Designing a minibinder against the methyltransferase RsmD

A loop proline, ringed by hydrophobic side chains from the starting binder, marks this site on RsmD, the 16S rRNA (guanine(966)-N(2))-methyltransferase from Aerococcaceae. All structures and binding effects described here are computed predictions, not measurements.

Target sequence: MRVVAGKYGSRPLKAVPGQNTRPTTDKIKESIFNLLGSRCQSGIVLDLYGGTGGLAIEAVSRGMDHAVICEKHRAAIATIKHNIEMTKETERFTLLAGDNYASLKKYQTAHPTVIFDLILIDPPYKREKIVEDIKWLGQHGFINQDTTIMCETDNETTLPETINQWTKYREKQYGLTLIHLYEWEDEVE

Starting binder, 66 residues: QPEFKDPWFREILEMLRPYLLQMPEDDQALVERTMRTGQFALLSDEDKDRFLDLMNRLFDAHEAAQ

The predicted pose of the binder on its target:
Amino acid sequence: MRVVAGKYGSRPLKAVPGQNTRPTTDKIKESIFNLLGSRCQSGIVLDLYGGTGGLAIEAVSRGMDHAVICEKHRAAIATIKHNIEMTKETERFTLLAGDNYASLKKYQTAHPTVIFDLILIDPPYKREKIVEDIKWLGQHGFINQDTTIMCETDNETTLPETINQWTKYREKQYGLTLIHLYEWEDEVE
Amino acid sequence: QPEFKDPWFREILEMLRPYLLQMPEDDQALVERTMRTGQFALLSDEDKDRFLDLMNRLFDAHEAAQ
Repeated sequence: MRVVAGKYGSRPLKAVPGQNTRPTTDKIKESIFNLLGSRCQSGIVLDLYGGTGGLAIEAVSRGMDHAVICEKHRAAIATIKHNIEMTKETERFTLLAGDNYASLKKYQTAHPTVIFDLILIDPPYKREKIVEDIKWLGQHGFINQDTTIMCETDNETTLPETINQWTKYREKQYGLTLIHLYEWEDEVE
Repeated sequence: QPEFKDPWFREILEMLRPYLLQMPEDDQALVERTMRTGQFALLSDEDKDRFLDLMNRLFDAHEAAQ
């Protein structure tokens, strides 16, 4: 696997021992960021389930200013660190080791006004957890009306059309993978 | 023993080997084979969970020794 486009394009990414051999492919990653378009050109991205760091690194490669990456598995943490070092811009990345909610609350204490402009949610296939994650981020002040949320699921997962104020504006299938994009929807006029 | 399919997996395993050698032989075999082949996805769900737990314990042991 590799960074697909942007300032880090073509750089190889190390895989994580103990993850499925079919993570987000280069093709699906390309499609995600093509669908996101201008929504990944500036601001801060959160990668809630970091894995290799590949989605977060791609986002910064394509224009995001900073990425915060959550990961709890030690082999994955080591791999993310390695992949970030290969960018030679480690200051553009913050790796939060441990439970993602706990580490985010700690991060918020140090950065009390932080708002994420882009959220990446690619968890191991728990549909109820994704809805919970989006609600939690809203309830704890991490996202606002300018935030875009991307979720990656298997092709059999149904996510709600609306989760609080966030409404799905795009859903795209790539084989066994679904990409779901949410944006804030103001109340109907 | 199979050759390592991924040099990064070899680098990790060699770093963890002093701690791996202190584990039961069945645990050593699971970790060694999985890291060499990269075939985590082919493990049973039980062995996937076991592998992830073992890797976390090996990393914890390594960090404690630093």

That proline is the target's P17, in a loop running through K14 to N20, and the binder meets it with F9, I12, M35 and F51. Binder W8 lies between that loop and a target helix bearing T79 and H82. The binder's third helix gathers N56, F59, D60 and E63 around target R74. Each step makes substitutions in the binder, working from the best design so far.

With A41→D, the binder is predicted to hold the target more firmly. The alanine, in a binder loop, rested against target T21, whereas the aspartate only grazes N20. The pose shifts, so that binder G38 forms a backbone hydrogen bond with target N20 and binder F9 reaches G18 and Q19, while binder W8 leaves T79. The benefit probably comes from this reseating. D41 is carried forward.

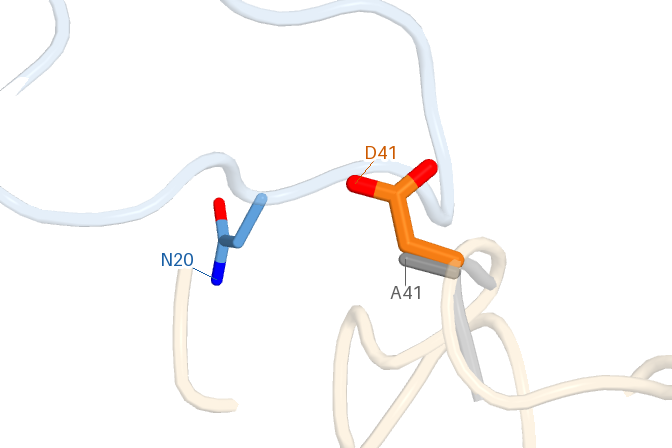
A41→D near target N20, with the old binder laid onto the new pose, the old side chain gray, the new one orange and the target blue. Each close-up shows one of several predicted models, with close polar atoms joined by dashes; a bond that most other predictions lack is treated as absent in the text.

With R10→L in place, the binder is predicted to fall far short of the best design so far. Neither side chain at this first-helix position makes a lasting contact with the target, so the interface does not explain the loss.

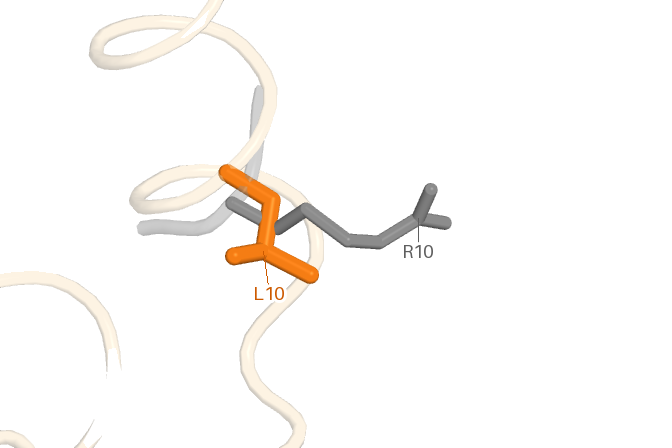
R10→L, with no target residue near enough to be drawn.

Introduce F9→W/G38→N/L52→K and what you get is a steep decline in predicted binding. Binder F9 lay along the target loop, G38 bonded to target N20 and L52 leaned on target H73. The variant cannot be placed reliably on the target, and no single substitution can be blamed.

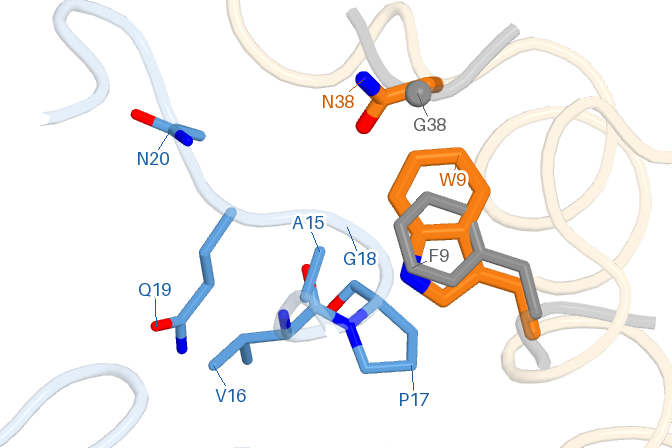
F9→W/G38→N beside the target loop from A15 to N20.

With L52→F, the modelled grip on the target is far weaker. The ring still meets target H73 from the third helix, but binder G38 loses its bond to N20 and binder F9 withdraws from G18 and Q19. The extra bulk may push the binder off its seat on the target loop.

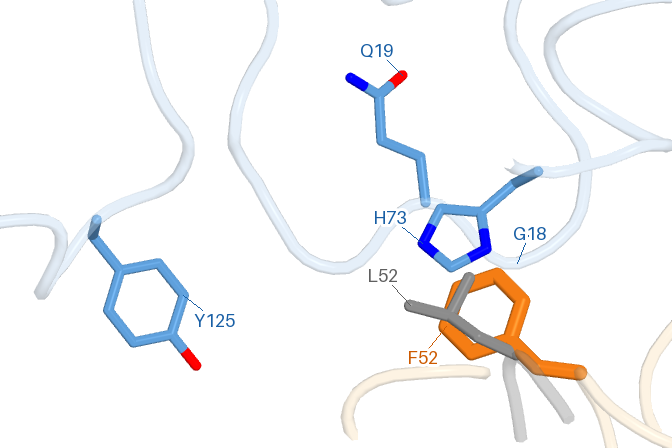
L52→F with target G18, Q19, H73 and Y125.

With D49→S in place, the binder is expected to underperform the best design so far by a wide margin. The third-helix aspartate made a salt bridge with target K126 and a hydrogen bond to Y125. Serine, shorter and neutral, keeps neither, and binder G38 again parts from target N20. A negative charge appears useful here.

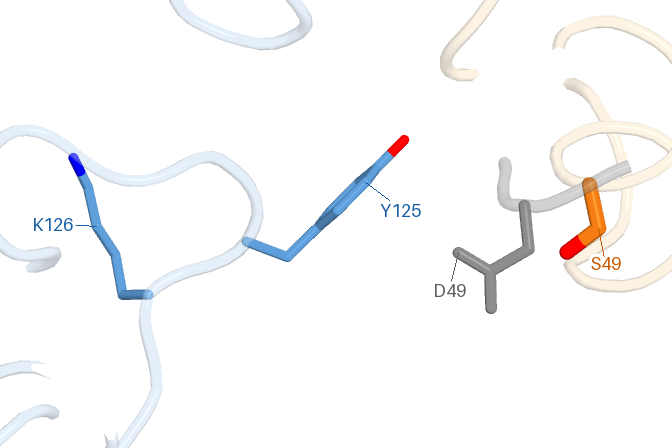
D49→S with target Y125 and K126.

Introduce F59→W and computed binding drops sharply. The third-helix phenylalanine sat against target R74, A75 and A78, and with tryptophan no dependable bound arrangement emerges. The larger ring may fit this helical surface poorly.

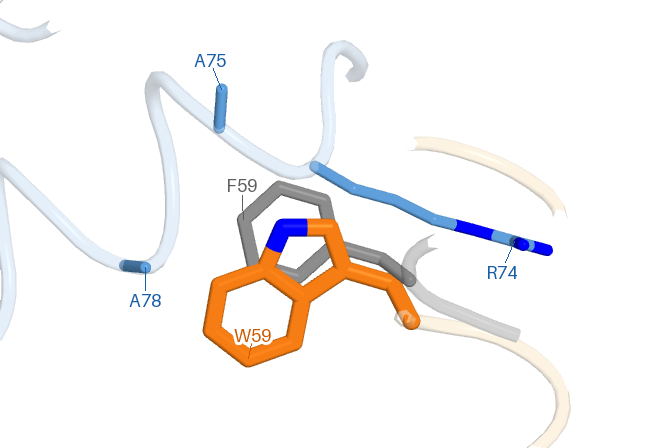
F59→W with target R74, A75 and A78.

With T34→L, the binder is predicted to hold the target much less firmly. The second-helix threonine lay against target G18, and the leucine variant has no trustworthy placement. Glycine lets a partner come close to its backbone, which may leave little room for a longer side chain.

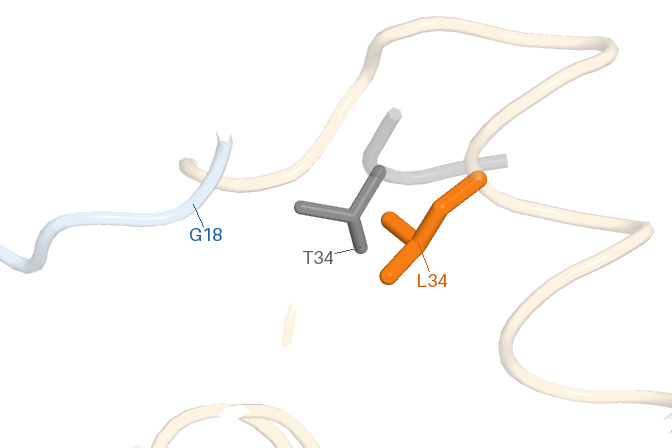
T34→L with target G18.

With W8→F in place, the modelled binder trails the best design so far badly. The first-helix tryptophan contacted target K14 and H82 and hydrogen-bonded to the A15 backbone. Phenylalanine is smaller and has no donor on its ring, either of which could explain why the binder's position becomes uncertain.

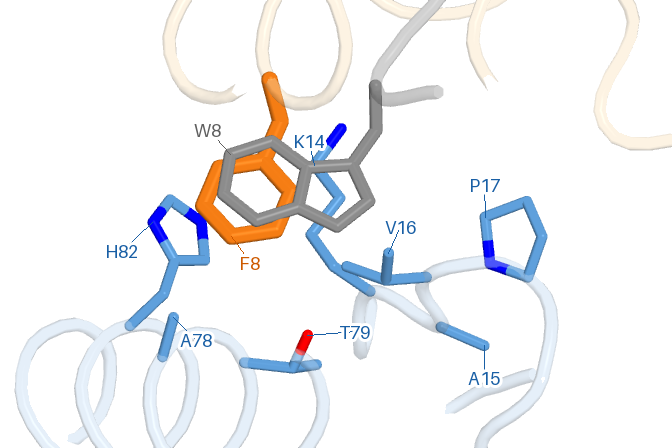
W8→F among target K14 to P17, A78, T79 and H82.

Introduce W8→F/F9→H/N56→D and the prediction is a large decline in binding. Binder F8 still touches target K14 and H82, H9 bonds to the target's A15 backbone, and D56 bonds to target H73 instead of R74. But the pose moves, histidine covers less of the loop, and binder G38 and F40 lose their backbone bonds to it. The looser fit may matter, though the substitutions cannot be separated.

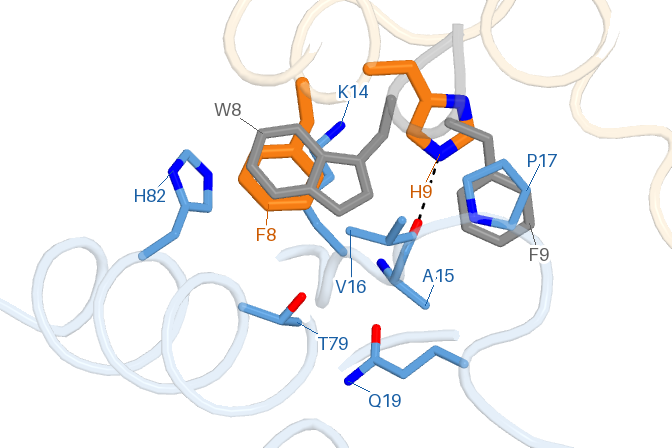
W8→F/F9→H with target K14 to P17, Q19, T79 and H82.

With W8→Y, the predicted hold on the target is far weaker, and no reliable complex emerges. Tyrosine can donate a hydrogen bond, yet it fails as phenylalanine does. This suggests that the space between target K14 and H82 suits the size and shape of tryptophan's indole ring.

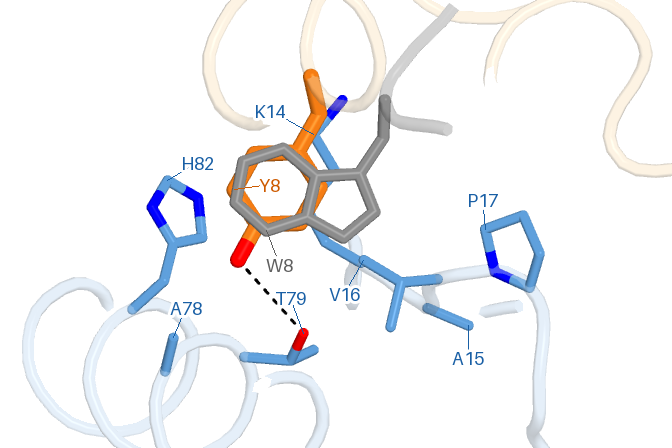
W8→Y among target K14 to P17, A78, T79 and H82.

With F9→W in place, the binder is predicted to outperform the best design so far. This first-helix tryptophan keeps the phenylalanine's contacts from target A15 to N20 and adds a hydrogen bond to the A15 backbone, which binder W8 gives up. W8 now reaches target T79, and binder D6 forms a salt bridge with target K14. An indole probably suits this loop by offering both a broad face and a donor. W9 is carried forward, although it earlier failed in company with G38→N/L52→K.

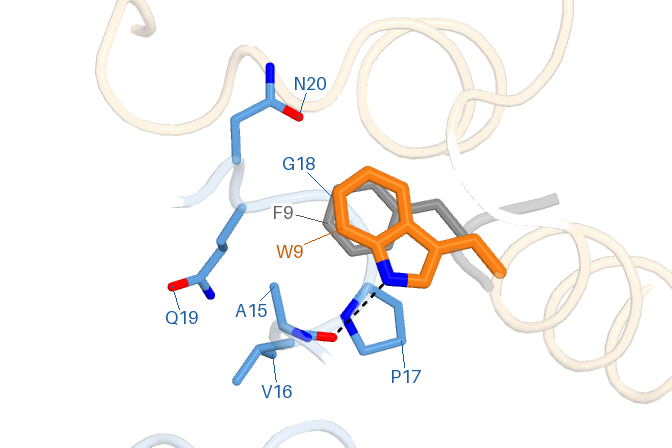
F9→W along the target loop from A15 to N20.

Introduce W8→Q and what you get is a large loss of predicted binding. Glutamine hydrogen-bonds to target K14 but gives up the ring's packing against K14, P17, T79 and H82. Binder W9 also loses target A15, and binder D6 loses its salt bridge, so W8 seems to steady its neighbours too.

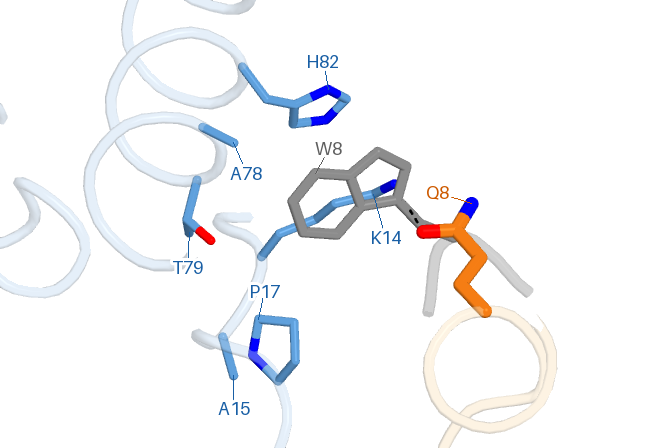
W8→Q with target K14, A15, P17, A78, T79 and H82.

With T34→N/Q39→I/F59→Y, the binder is expected to hold the target far less firmly. Binder T34 met target G18, Q39 in the binder loop only brushed G18 and N20, and F59 covered the target helix. The variant's placement is too uncertain to show which change does the harm.

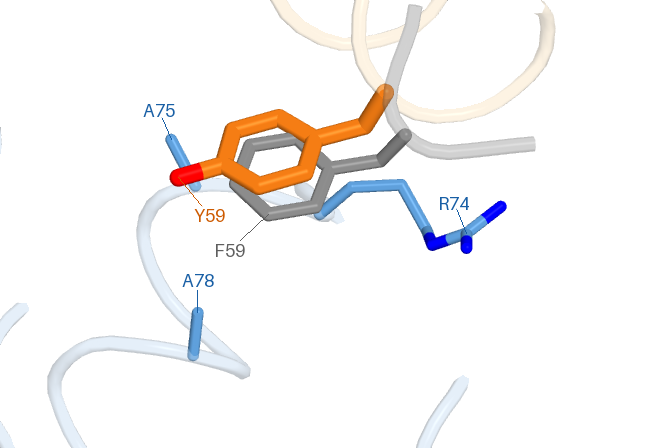
F59→Y with target R74, A75 and A78.

With T37→V/G38→K/F59→Y in place, predicted binding falls far below that of the best design so far. Binder positions 37 and 38, where the second helix turns into a loop, lose their backbone bonds to target N20, and Y59 no longer reaches target A78. The binder shifts, and its W9 lets go of A15. The turn may need glycine's flexibility, but this step does not isolate that.

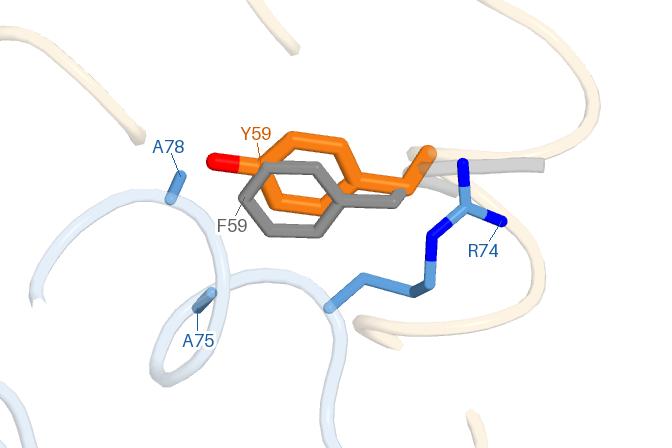
F59→Y beside target R74, A75 and A78.

Introduce W9→S/N56→Q/E63→K and computed binding declines steeply, leaving no credible bound position. Serine removes the binder ring that covered the target loop, glutamine lengthens a side chain that bonded to the target's R74 backbone, and lysine reverses a charge that paired with R74. Any of these could contribute.

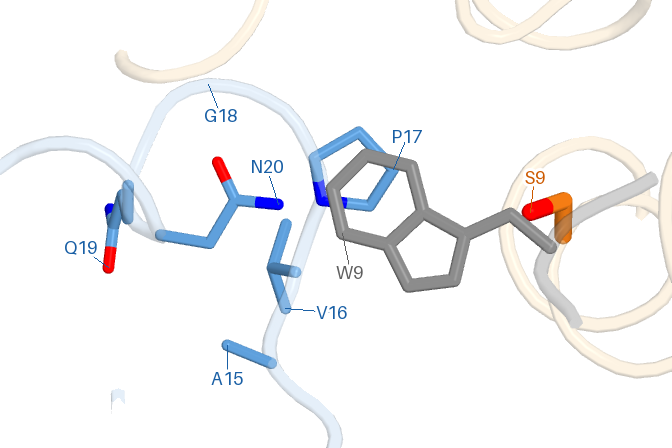
W9→S along the target loop from A15 to N20.

With Q39→N/F51→N/N56→W, the modelled hold is much weaker. Binder Q39 and F51 only skimmed the target loop, while N56 bonded to target R74. Crowding at position 56 or the loss of a hydrophobic ring at 51 might be responsible, but there is no dependable complex to check.

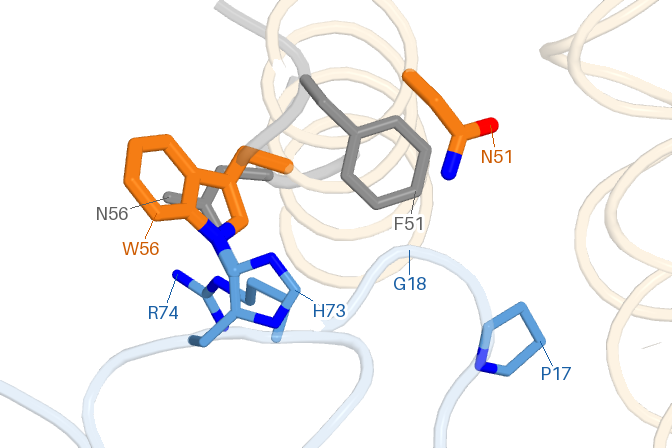
F51→N/N56→W with target P17, G18, H73 and R74.

With F59→W in place, now alongside W9, the binder is predicted to underperform the best design so far. The loss is smaller than before, and the indole retains target R74, A75 and A78. Binder W8 gains target A78 but loses H82, hinting that the larger ring alters the fit along that helix.

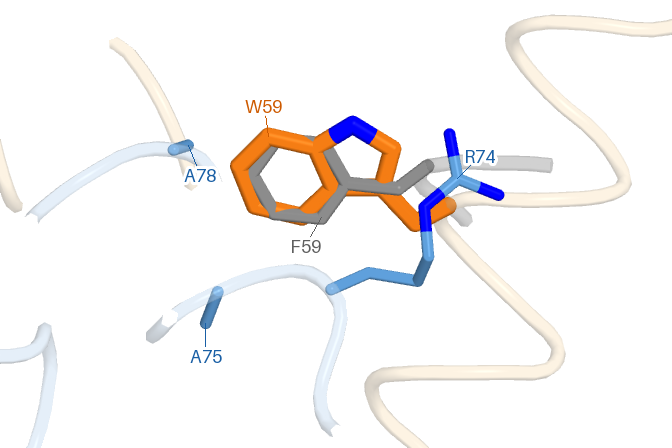
F59→W beside target R74, A75 and A78.

Introduce K48→Q/F51→Y/N56→D and what you get is an improvement in predicted binding. All lie in the binder's third helix. Where F51 only brushed the target loop, Y51 hydrogen-bonds to the P17 backbone. D56 keeps the asparagine's contacts with target R74 and adds a bond to H73, while position 48 has no lasting contact before or after. Binder D49 gains a salt bridge with target R127, and binder M35 leaves P17. The new polar contacts plausibly help, but no substitution earns the credit alone, and N56→D also appeared in a failed combination. All three are kept.

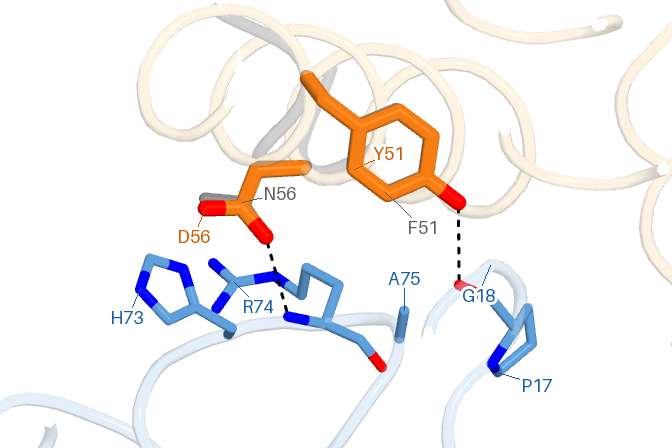
F51→Y/N56→D with target P17, G18, H73, R74 and A75.

The best design overall carries F9→W/A41→D/K48→Q/F51→Y/N56→D. It is predicted to bind far better than the starting binder, and its interface is modelled with confidence.

Final sequence: QPEFKDPWWREILEMLRPYLLQMPEDDQALVERTMRTGQFDLLSDEDQDRYLDLMDRLFDAHEAAQ

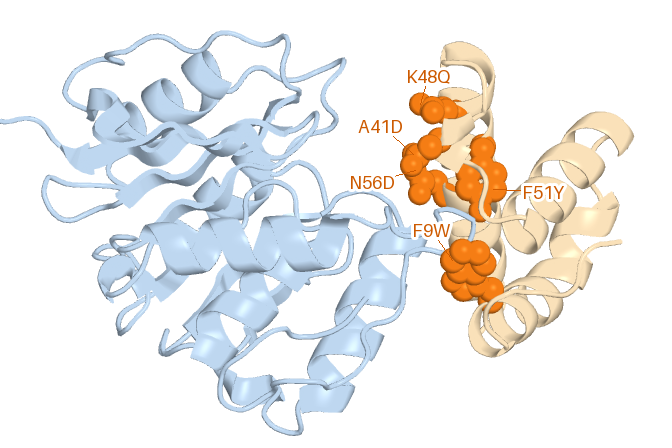
The whole final complex, with the target pale blue, the binder pale orange and the side chains that differ from the start as orange spheres.

The predictions favor a binder that covers the target's K14 to N20 loop with broad rings and hydrogen-bonds to its backbone. That means tryptophan at binder position 8, bridging loop and helix, and another at 9, lying along the loop. Binder T37, G38 and F40 supply backbone bonds to target N20 and G18, with aspartate preferred to alanine at 41. On the third helix they favor leucine at 52, phenylalanine at 59, and Y51 and D56 as introduced together with Q48. Acidic side chains face the target's basic ones: binder D6, D45, D49 and D60 pair with target K14, K126, R127 and R74 respectively.

The predictions argue against smaller side chains at binder position 8, extra bulk at 34, 52 or 59, and removing the charge at 49. They also disfavor leucine in place of binder R10, a warning that a residue with no lasting target contact is not necessarily free to change.